# Design review: a minibinder against a bacterial ADP ribosyltransferase domain-containing protein

Target sequence: MKPLLFYRLKELLTNTGADWDKLAPTINNAIDFAHEYINSEPVKKIDVFHYSLEYCLAHSGESLNEHFRNDRLYDEDIDIANMVSTHSCKKDLVLYRGICDYVYDLMIQNAKNLSDIDLFEKGYMQCSLVKGHELNYKTKLRIYVPKGSTVIYLGNVNDEQGYYEVDIQHGAKLKIISIDKNYINCKLLETA

Starting binder sequence: RERNARDLFIRSALGLRRKYGPRITDEHRARLRAIKAEADRHDDDPAVVRRVREVFRDIKAELQ

Modelled complex:
Amino acid sequence: MKPLLFYRLKELLTNTGADWDKLAPTINNAIDFAHEYINSEPVKKIDVFHYSLEYCLAHSGESLNEHFRNDRLYDEDIDIANMVSTHSCKKDLVLYRGICDYVYDLMIQNAKNLSDIDLFEKGYMQCSLVKGHELNYKTKLRIYVPKGSTVIYLGNVNDEQGYYEVDIQHGAKLKIISIDKNYINCKLLETA
Amino acid sequence: RERNARDLFIRSALGLRRKYGPRITDEHRARLRAIKAEADRHDDDPAVVRRVREVFRDIKAELQ
Repeated sequence: MKPLLFYRLKELLTNTGADWDKLAPTINNAIDFAHEYINSEPVKKIDVFHYSLEYCLAHSGESLNEHFRNDRLYDEDIDIANMVSTHSCKKDLVLYRGICDYVYDLMIQNAKNLSDIDLFEKGYMQCSLVKGHELNYKTKLRIYVPKGSTVIYLGNVNDEQGYYEVDIQHGAKLKIISIDKNYINCKLLETA
Repeated sequence: RERNARDLFIRSALGLRRKYGPRITDEHRARLRAIKAEADRHDDDPAVVRRVREVFRDIKAELQ
């Protein structure tokens, strides 16, 4: 990983952040955007036999991340990952994620001996489709997600409409392109 | 280790239905309903987490 000043100068010369923001929807058309380019509105159905995949991701995200980040997977974790793997975006996206210092440091540590990888998230990346609707942490990622990447739109299955949540499949490997005042601008290279 | 019995139940139930849905019997459903009720009442109890895992393991073995 290069020093901060390098990435700040690169952003000054390229204007990456503003260019990428053009790919994200506004709050007023985010749901229609998700339906057109990611997946239709999920139905949660809450009884013993009718949970949706999206409901499981929204409800169990912290547990899933603990398991994947520590390499302690149960069969149901693997089943969830396999179901997510059939989902992909139909165009290039830009997603926004606030992360705490612990998660950021862990992503750097996970990537330390990997060639051309700056950040490595072993769990799921829970992102917002709408700029500014991500959690308000000090560290924020702006993530360029190429068409065909494995992502899933969770809808309102957890009754948290303000998030416009899109999850990136576990094992996301990112390259830092530039850093502006508010965001680390990253490209998604692959997922597991 | 898993810390929430309700979260574990939800993920496990989805997986079980996807793989074995047509073969799940009414007897299996009764066991699943009972452990779901326990998981909803005591979602942070490690003993309940263990019992949820045991119920799903036993049903999977009967279906394999």

All complexes described here are computed models, and the binding outcomes drawn from them are predictions, not measurements.

## 1. Arg6 to Lys

The Arg6 to Lys variant is predicted to bind about as well as the parent sequence, here the starting design. Neither side chain makes a lasting contact with the target from this position in the binder's first helix, so the exchange probably goes unfelt at the interface. Arg6 stays.

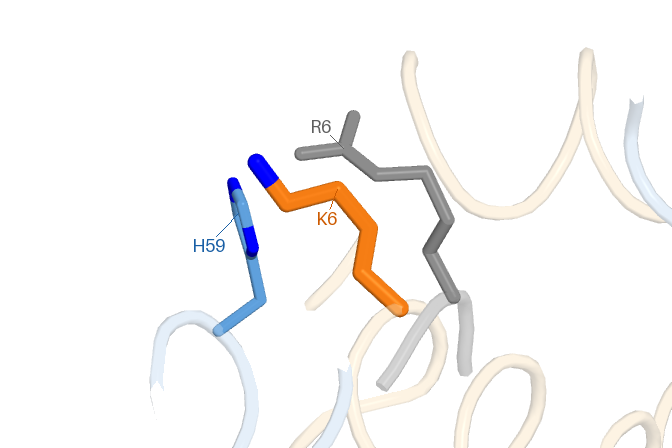
Arg6 to Lys near target His59, with the old side chain in gray, the new one in orange and target residues in blue. Here and below, any dashes link polar atoms that lie close in one sampled model; only those that persist from model to model count as bonds in the text.

## 2. Phe9 to Met

With Phe9 to Met included, the binder is expected to track the parent sequence closely. Phe9, in the first helix, rests against target Val48 and Tyr51, while methionine keeps only Val48. New contacts from binder Asp7 to target Ser63 and from binder Ala13 to target Val48 may offset the loss. Phe9 is retained.

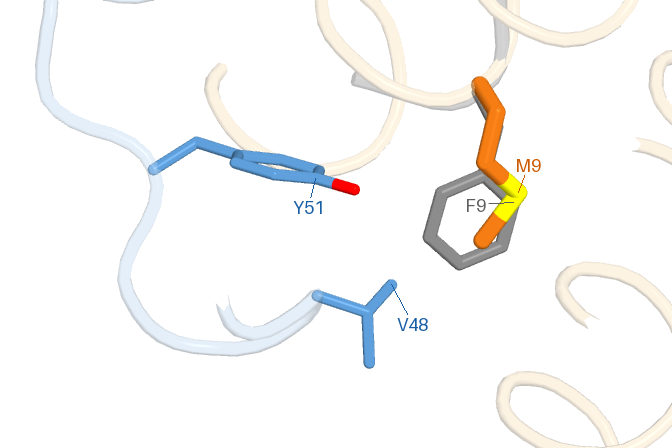
Phe9 to Met beside target Val48 and Tyr51.

## 3. Asp7 to Thr

After Asp7 to Thr, predicted binding deteriorates. Asp7 sits early in the first helix, lying against target Ser60 and forming a backbone hydrogen bond with it. The variant cannot be placed reliably on the target, so its contacts are unknown. A beta-branched threonine may suit this helical position poorly, but that is conjecture. Asp7 stays.

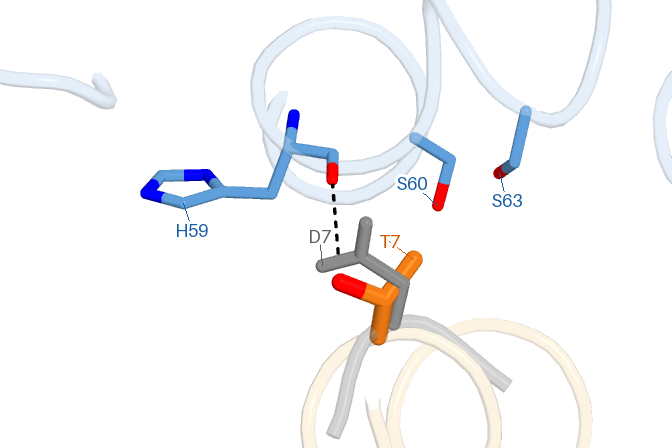
Asp7 to Thr with target His59, Ser60 and Ser63.

## 4. Glu2 to Thr and Ser12 to Tyr

For Glu2 to Thr together with Ser12 to Tyr, computed binding is lower. In the parent sequence, Glu2 in the opening loop hydrogen-bonds to target Ser63 and His67, and Ser12 in the first helix only grazes target Glu76. The variant's modeled position is too uncertain to interpret, and neither replacement can be blamed alone. Both are dropped.

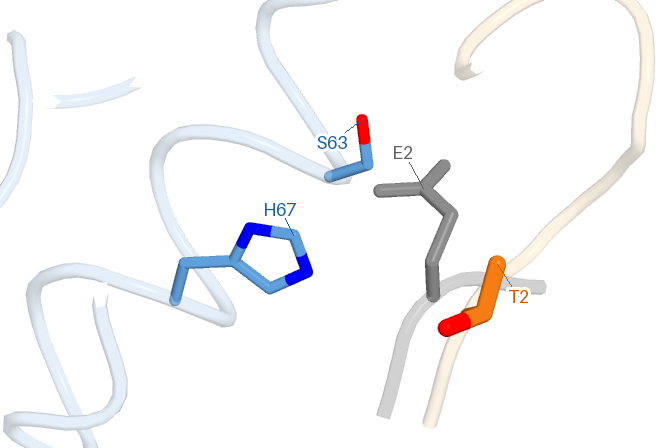
Glu2 to Thr with target Ser63 and His67.

## 5. Ser12 to Leu

According to the prediction, Ser12 to Leu makes the binder far better at holding the target. Where serine hardly reaches target Glu76, leucine settles against it. The likely benefit is nonpolar contact with the carbon portion of the glutamate side chain, perhaps helped by leucine's strong preference for helices. This variant becomes the parent sequence.

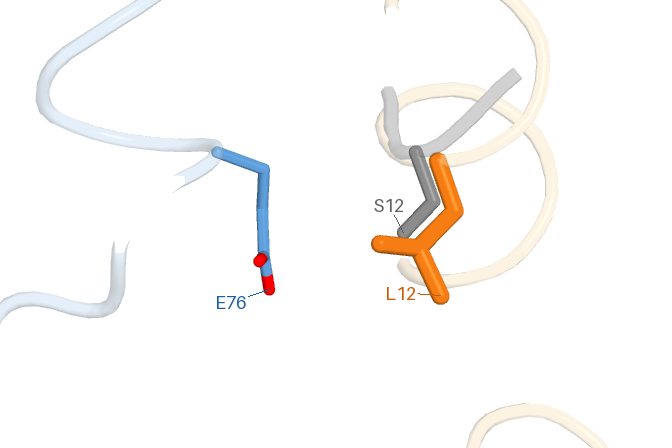
Ser12 to Leu beside target Glu76.

## 6. Leu14 to Ile

The Leu14 to Ile variant is modeled as binding much like the parent sequence. From the first helix, Leu14 meets target Ser52, Leu53, Cys56 and Met83, a largely hydrophobic patch. Isoleucine loses Cys56 but keeps the rest, which apparently covers the patch well enough. Leu14 is kept.

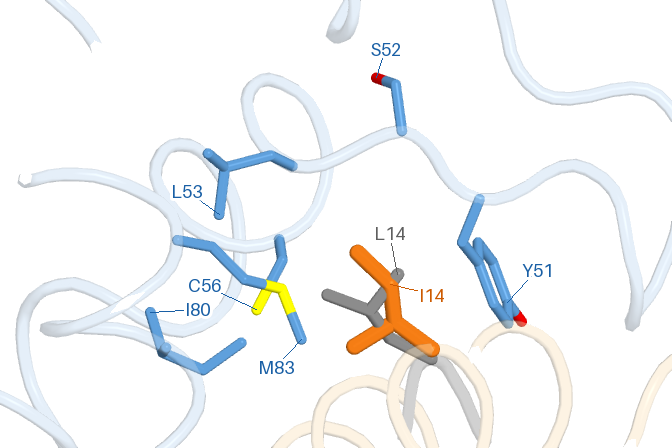
Leu14 to Ile among target Tyr51, Ser52, Leu53, Cys56, Ile80 and Met83.

## 7. Glu2 to Ala

With Glu2 to Ala in place, the binder is predicted to underperform the parent sequence. Glu2 at this stage hydrogen-bonds to target His67 and meets target Tyr74 through packing and a backbone hydrogen bond. Alanine instead lies against target Glu66, and binder Arg3 loses its salt bridge to that residue. This suggests that the long, polar glutamate helps position the opening loop. Glu2 stays.

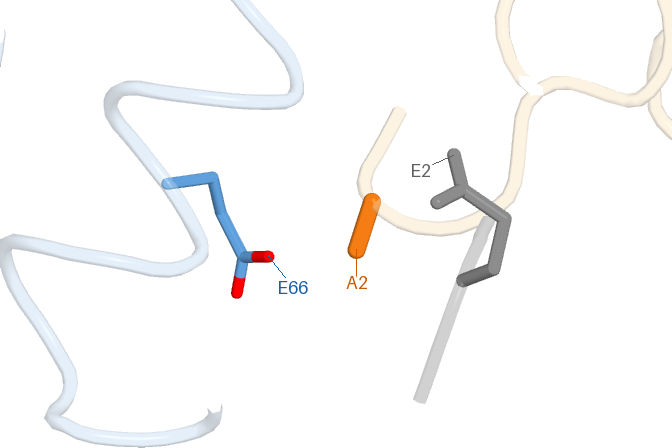
Glu2 to Ala near target Glu66, with the earlier binder overlaid on the new pose.

## 8. Arg1 to Lys

For Arg1 to Lys, predicted binding is steady. Arg1, at the start of the opening loop, only brushes target Arg72 and Tyr74. Lysine does the same and adds a faint contact with target Glu66. The charge is preserved and the contacts remain marginal, which may be why little changes. The replacement is not carried forward.

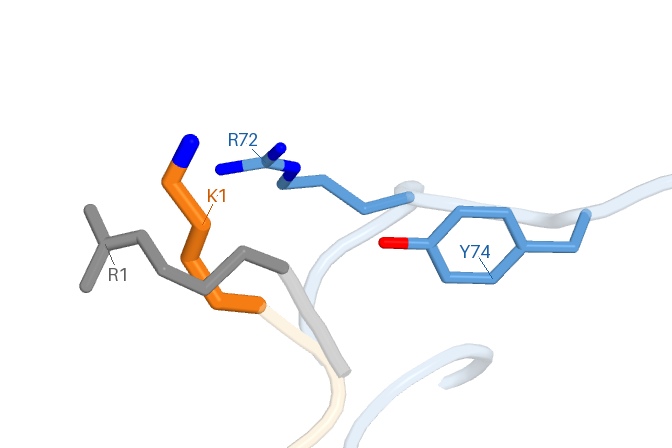
Arg1 to Lys near target Arg72 and Tyr74.

## 9. Gly15 to Val

In the prediction, Gly15 to Val gives the binder a far better hold on the target. Glycine makes no consistent contact from this first-helix position, whereas valine rests against target Glu76 and Asp79. Binder Lys19 also gains a salt bridge to Asp79, although binder Arg11 no longer packs against Glu76. Valine plausibly fills a gap beside the target's acidic helix, and removing a flexible glycine may steady the binder's own helix. Val15 joins Leu12 in the parent sequence.

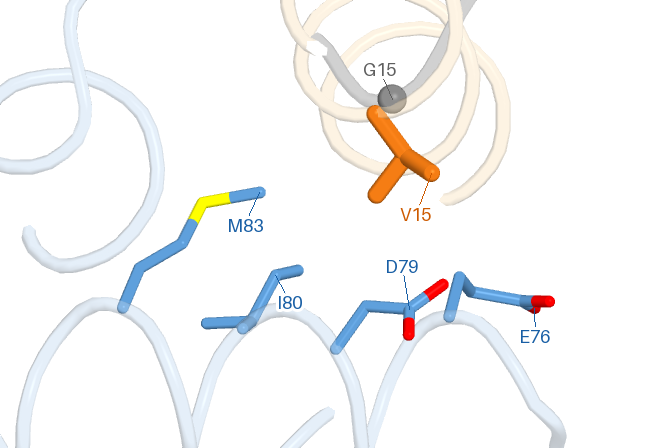
Gly15 to Val with target Glu76, Asp79, Ile80 and Met83.

## 10. Lys36 to Gln

The Lys36 to Gln variant is essentially no different from the parent sequence in predicted binding. In the second helix, lysine leans on target Val48, while glutamine instead hydrogen-bonds to target Tyr51. Binder Glu2 also loses its backbone hydrogen bond to target Tyr74. The trade appears roughly even, and Lys36 stays.

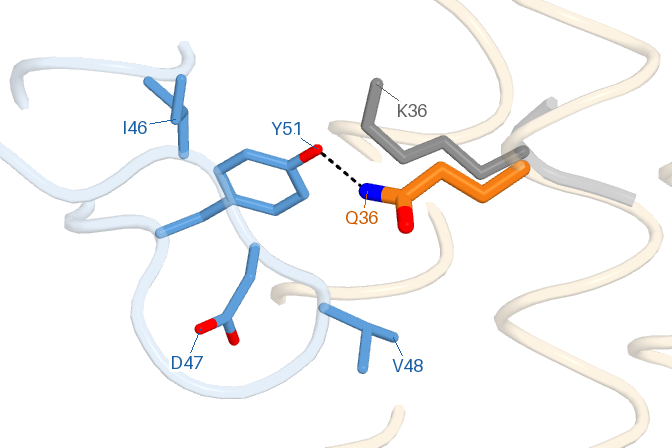
Lys36 to Gln with target Ile46, Asp47, Val48 and Tyr51.

## 11. Arg17 to Ile

When Arg17 to Ile is included, the binder is expected to stay level with the parent sequence. Arg17, late in the first helix, contacts His50 in a target loop. Isoleucine keeps this contact and adds target Phe49, while the backbone hydrogen bond from binder Glu2 to target Tyr74 is again lost. The added hydrophobic contact brings no evident net gain, and Arg17 remains.

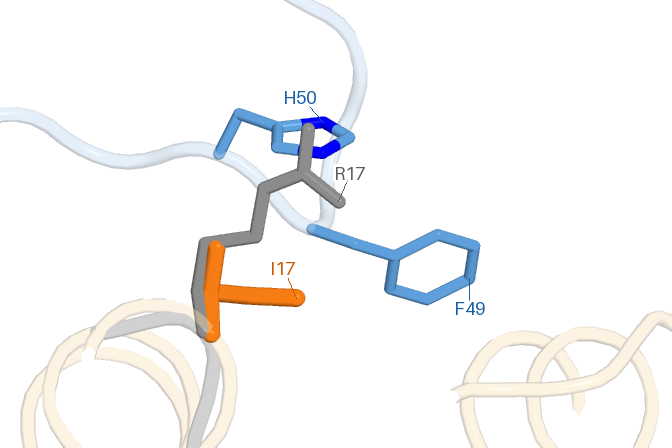
Arg17 to Ile beside target Phe49 and His50.

## 12. Ala13 to Leu

Modeled binding after Ala13 to Leu remains comparable. Alanine in the first helix already touches target Tyr51, and leucine reaches target Phe49 as well. There is evidently room for a larger side chain, but the contacts do not explain why the extra packing fails to help. Ala13 is kept.

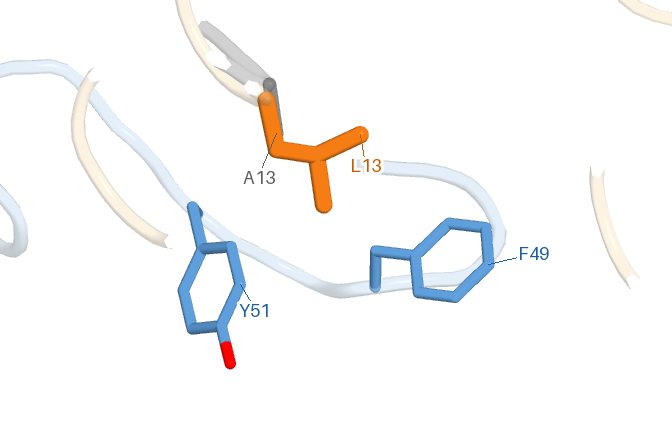
Ala13 to Leu beside target Phe49 and Tyr51.

## 13. Phe9 to His

For Phe9 to His, computed binding holds steady. Phenylalanine now lies against target Tyr51, whereas the more polar histidine only skims Tyr51 and Val48. Taken with the methionine variant, this suggests that the interface depends little on close aromatic packing at position 9. Phe9 stays.

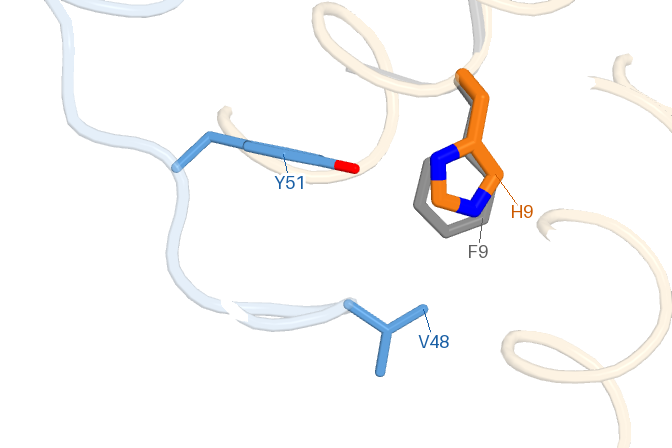
Phe9 to His beside target Val48 and Tyr51.

## 14. Arg1 to Glu and Leu8 to His

According to the prediction, Arg1 to Glu with Leu8 to His makes the binder better at holding the target. Position 1 gives up its glancing contacts with target Arg72 and Tyr74. In the first helix, position 8 goes from scarcely meeting target Glu76 to resting against Tyr74. Binder Glu2 gains packing with target His67 and Tyr74 while losing its backbone hydrogen bond to the latter, and binder Asn4 now meets target Ser63.

The histidine ring may suit the tyrosine, and removing a positive charge near target Arg72 may ease repulsion. No variant separates these effects, so the credit belongs to the pair. Both replacements enter the parent sequence.

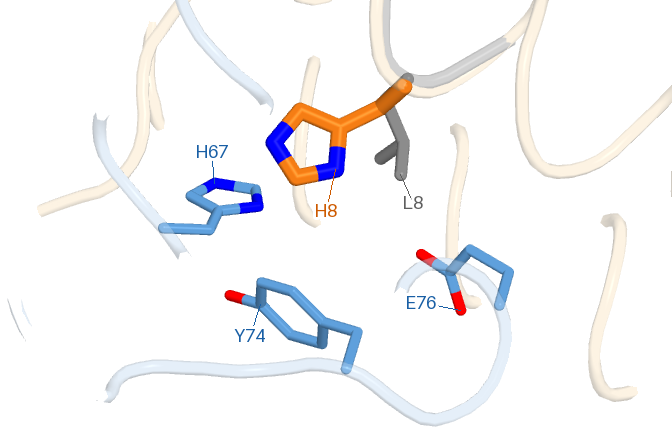
Leu8 to His with target His67, Tyr74 and Glu76.

## 15. Arg18 to Lys and Leu32 to Phe

The variant with Arg18 to Lys and Leu32 to Phe is predicted to bind about as well as the parent sequence. Position 18 in the first helix still contacts target Met83, and position 32 in the second still contacts target Phe49. Each replacement preserves the side chain's general character, which may explain the result, though opposing effects could also cancel. Neither is adopted.

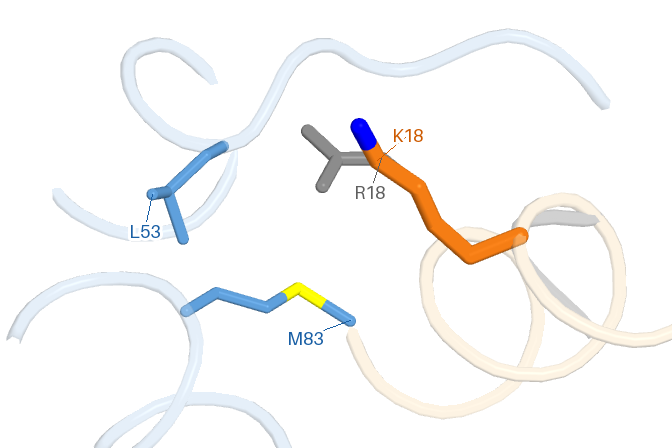
Arg18 to Lys near target Leu53 and Met83.

## The resulting design

The best design overall is variant 14, which carries Arg1 to Glu, Leu8 to His, Ser12 to Leu and Gly15 to Val. It is predicted to bind far better than the starting design, and its interface is modeled with confidence.

Final binder sequence: EERNARDHFIRLALVLRRKYGPRITDEHRARLRAIKAEADRHDDDPAVVRRVREVFRDIKAELQ

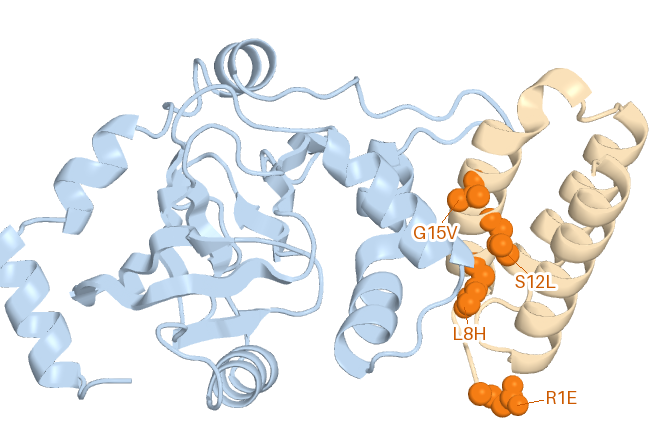
The whole final complex, with the target in pale blue, the binder in pale orange and side chains that differ from the start as orange spheres.

## What this target wants from a binder

The predictions favor an interface carried by the binder's first helix. The largest gains come from aliphatic side chains facing the target's acidic helix: leucine at position 12 against Glu76, and valine at position 15 against Glu76 and Asp79. Positive binder residues supply the salt bridges there, with Arg11 paired to target Asp77, Lys19 to Asp79 and Arg53 to Glu76. Arg11 also hydrogen-bonds to target Ser60 and Ser63, and binder Ile10 covers target Tyr51, Tyr55 and Cys56. These basic residues and Ile10 are never replaced, so their value is inferred from contacts alone.

At position 14, either leucine or isoleucine suits the hydrophobic patch around target Leu53 and Met83. Near the binder's N-terminus, the models favor glutamate at position 2 by target His67, aspartate at position 7 by target Ser60, and Glu1 combined with His8, the histidine lying against target Tyr74.

The replacements to avoid are Glu2 to Ala, Asp7 to Thr, and the pairing of Glu2 to Thr with Ser12 to Tyr. Binder positions 9, 13, 17, 32 and 36, which face the target loop from Val48 to Tyr51, tolerate the replacements tried but show no predicted gain from them, even where hydrophobic contact is added.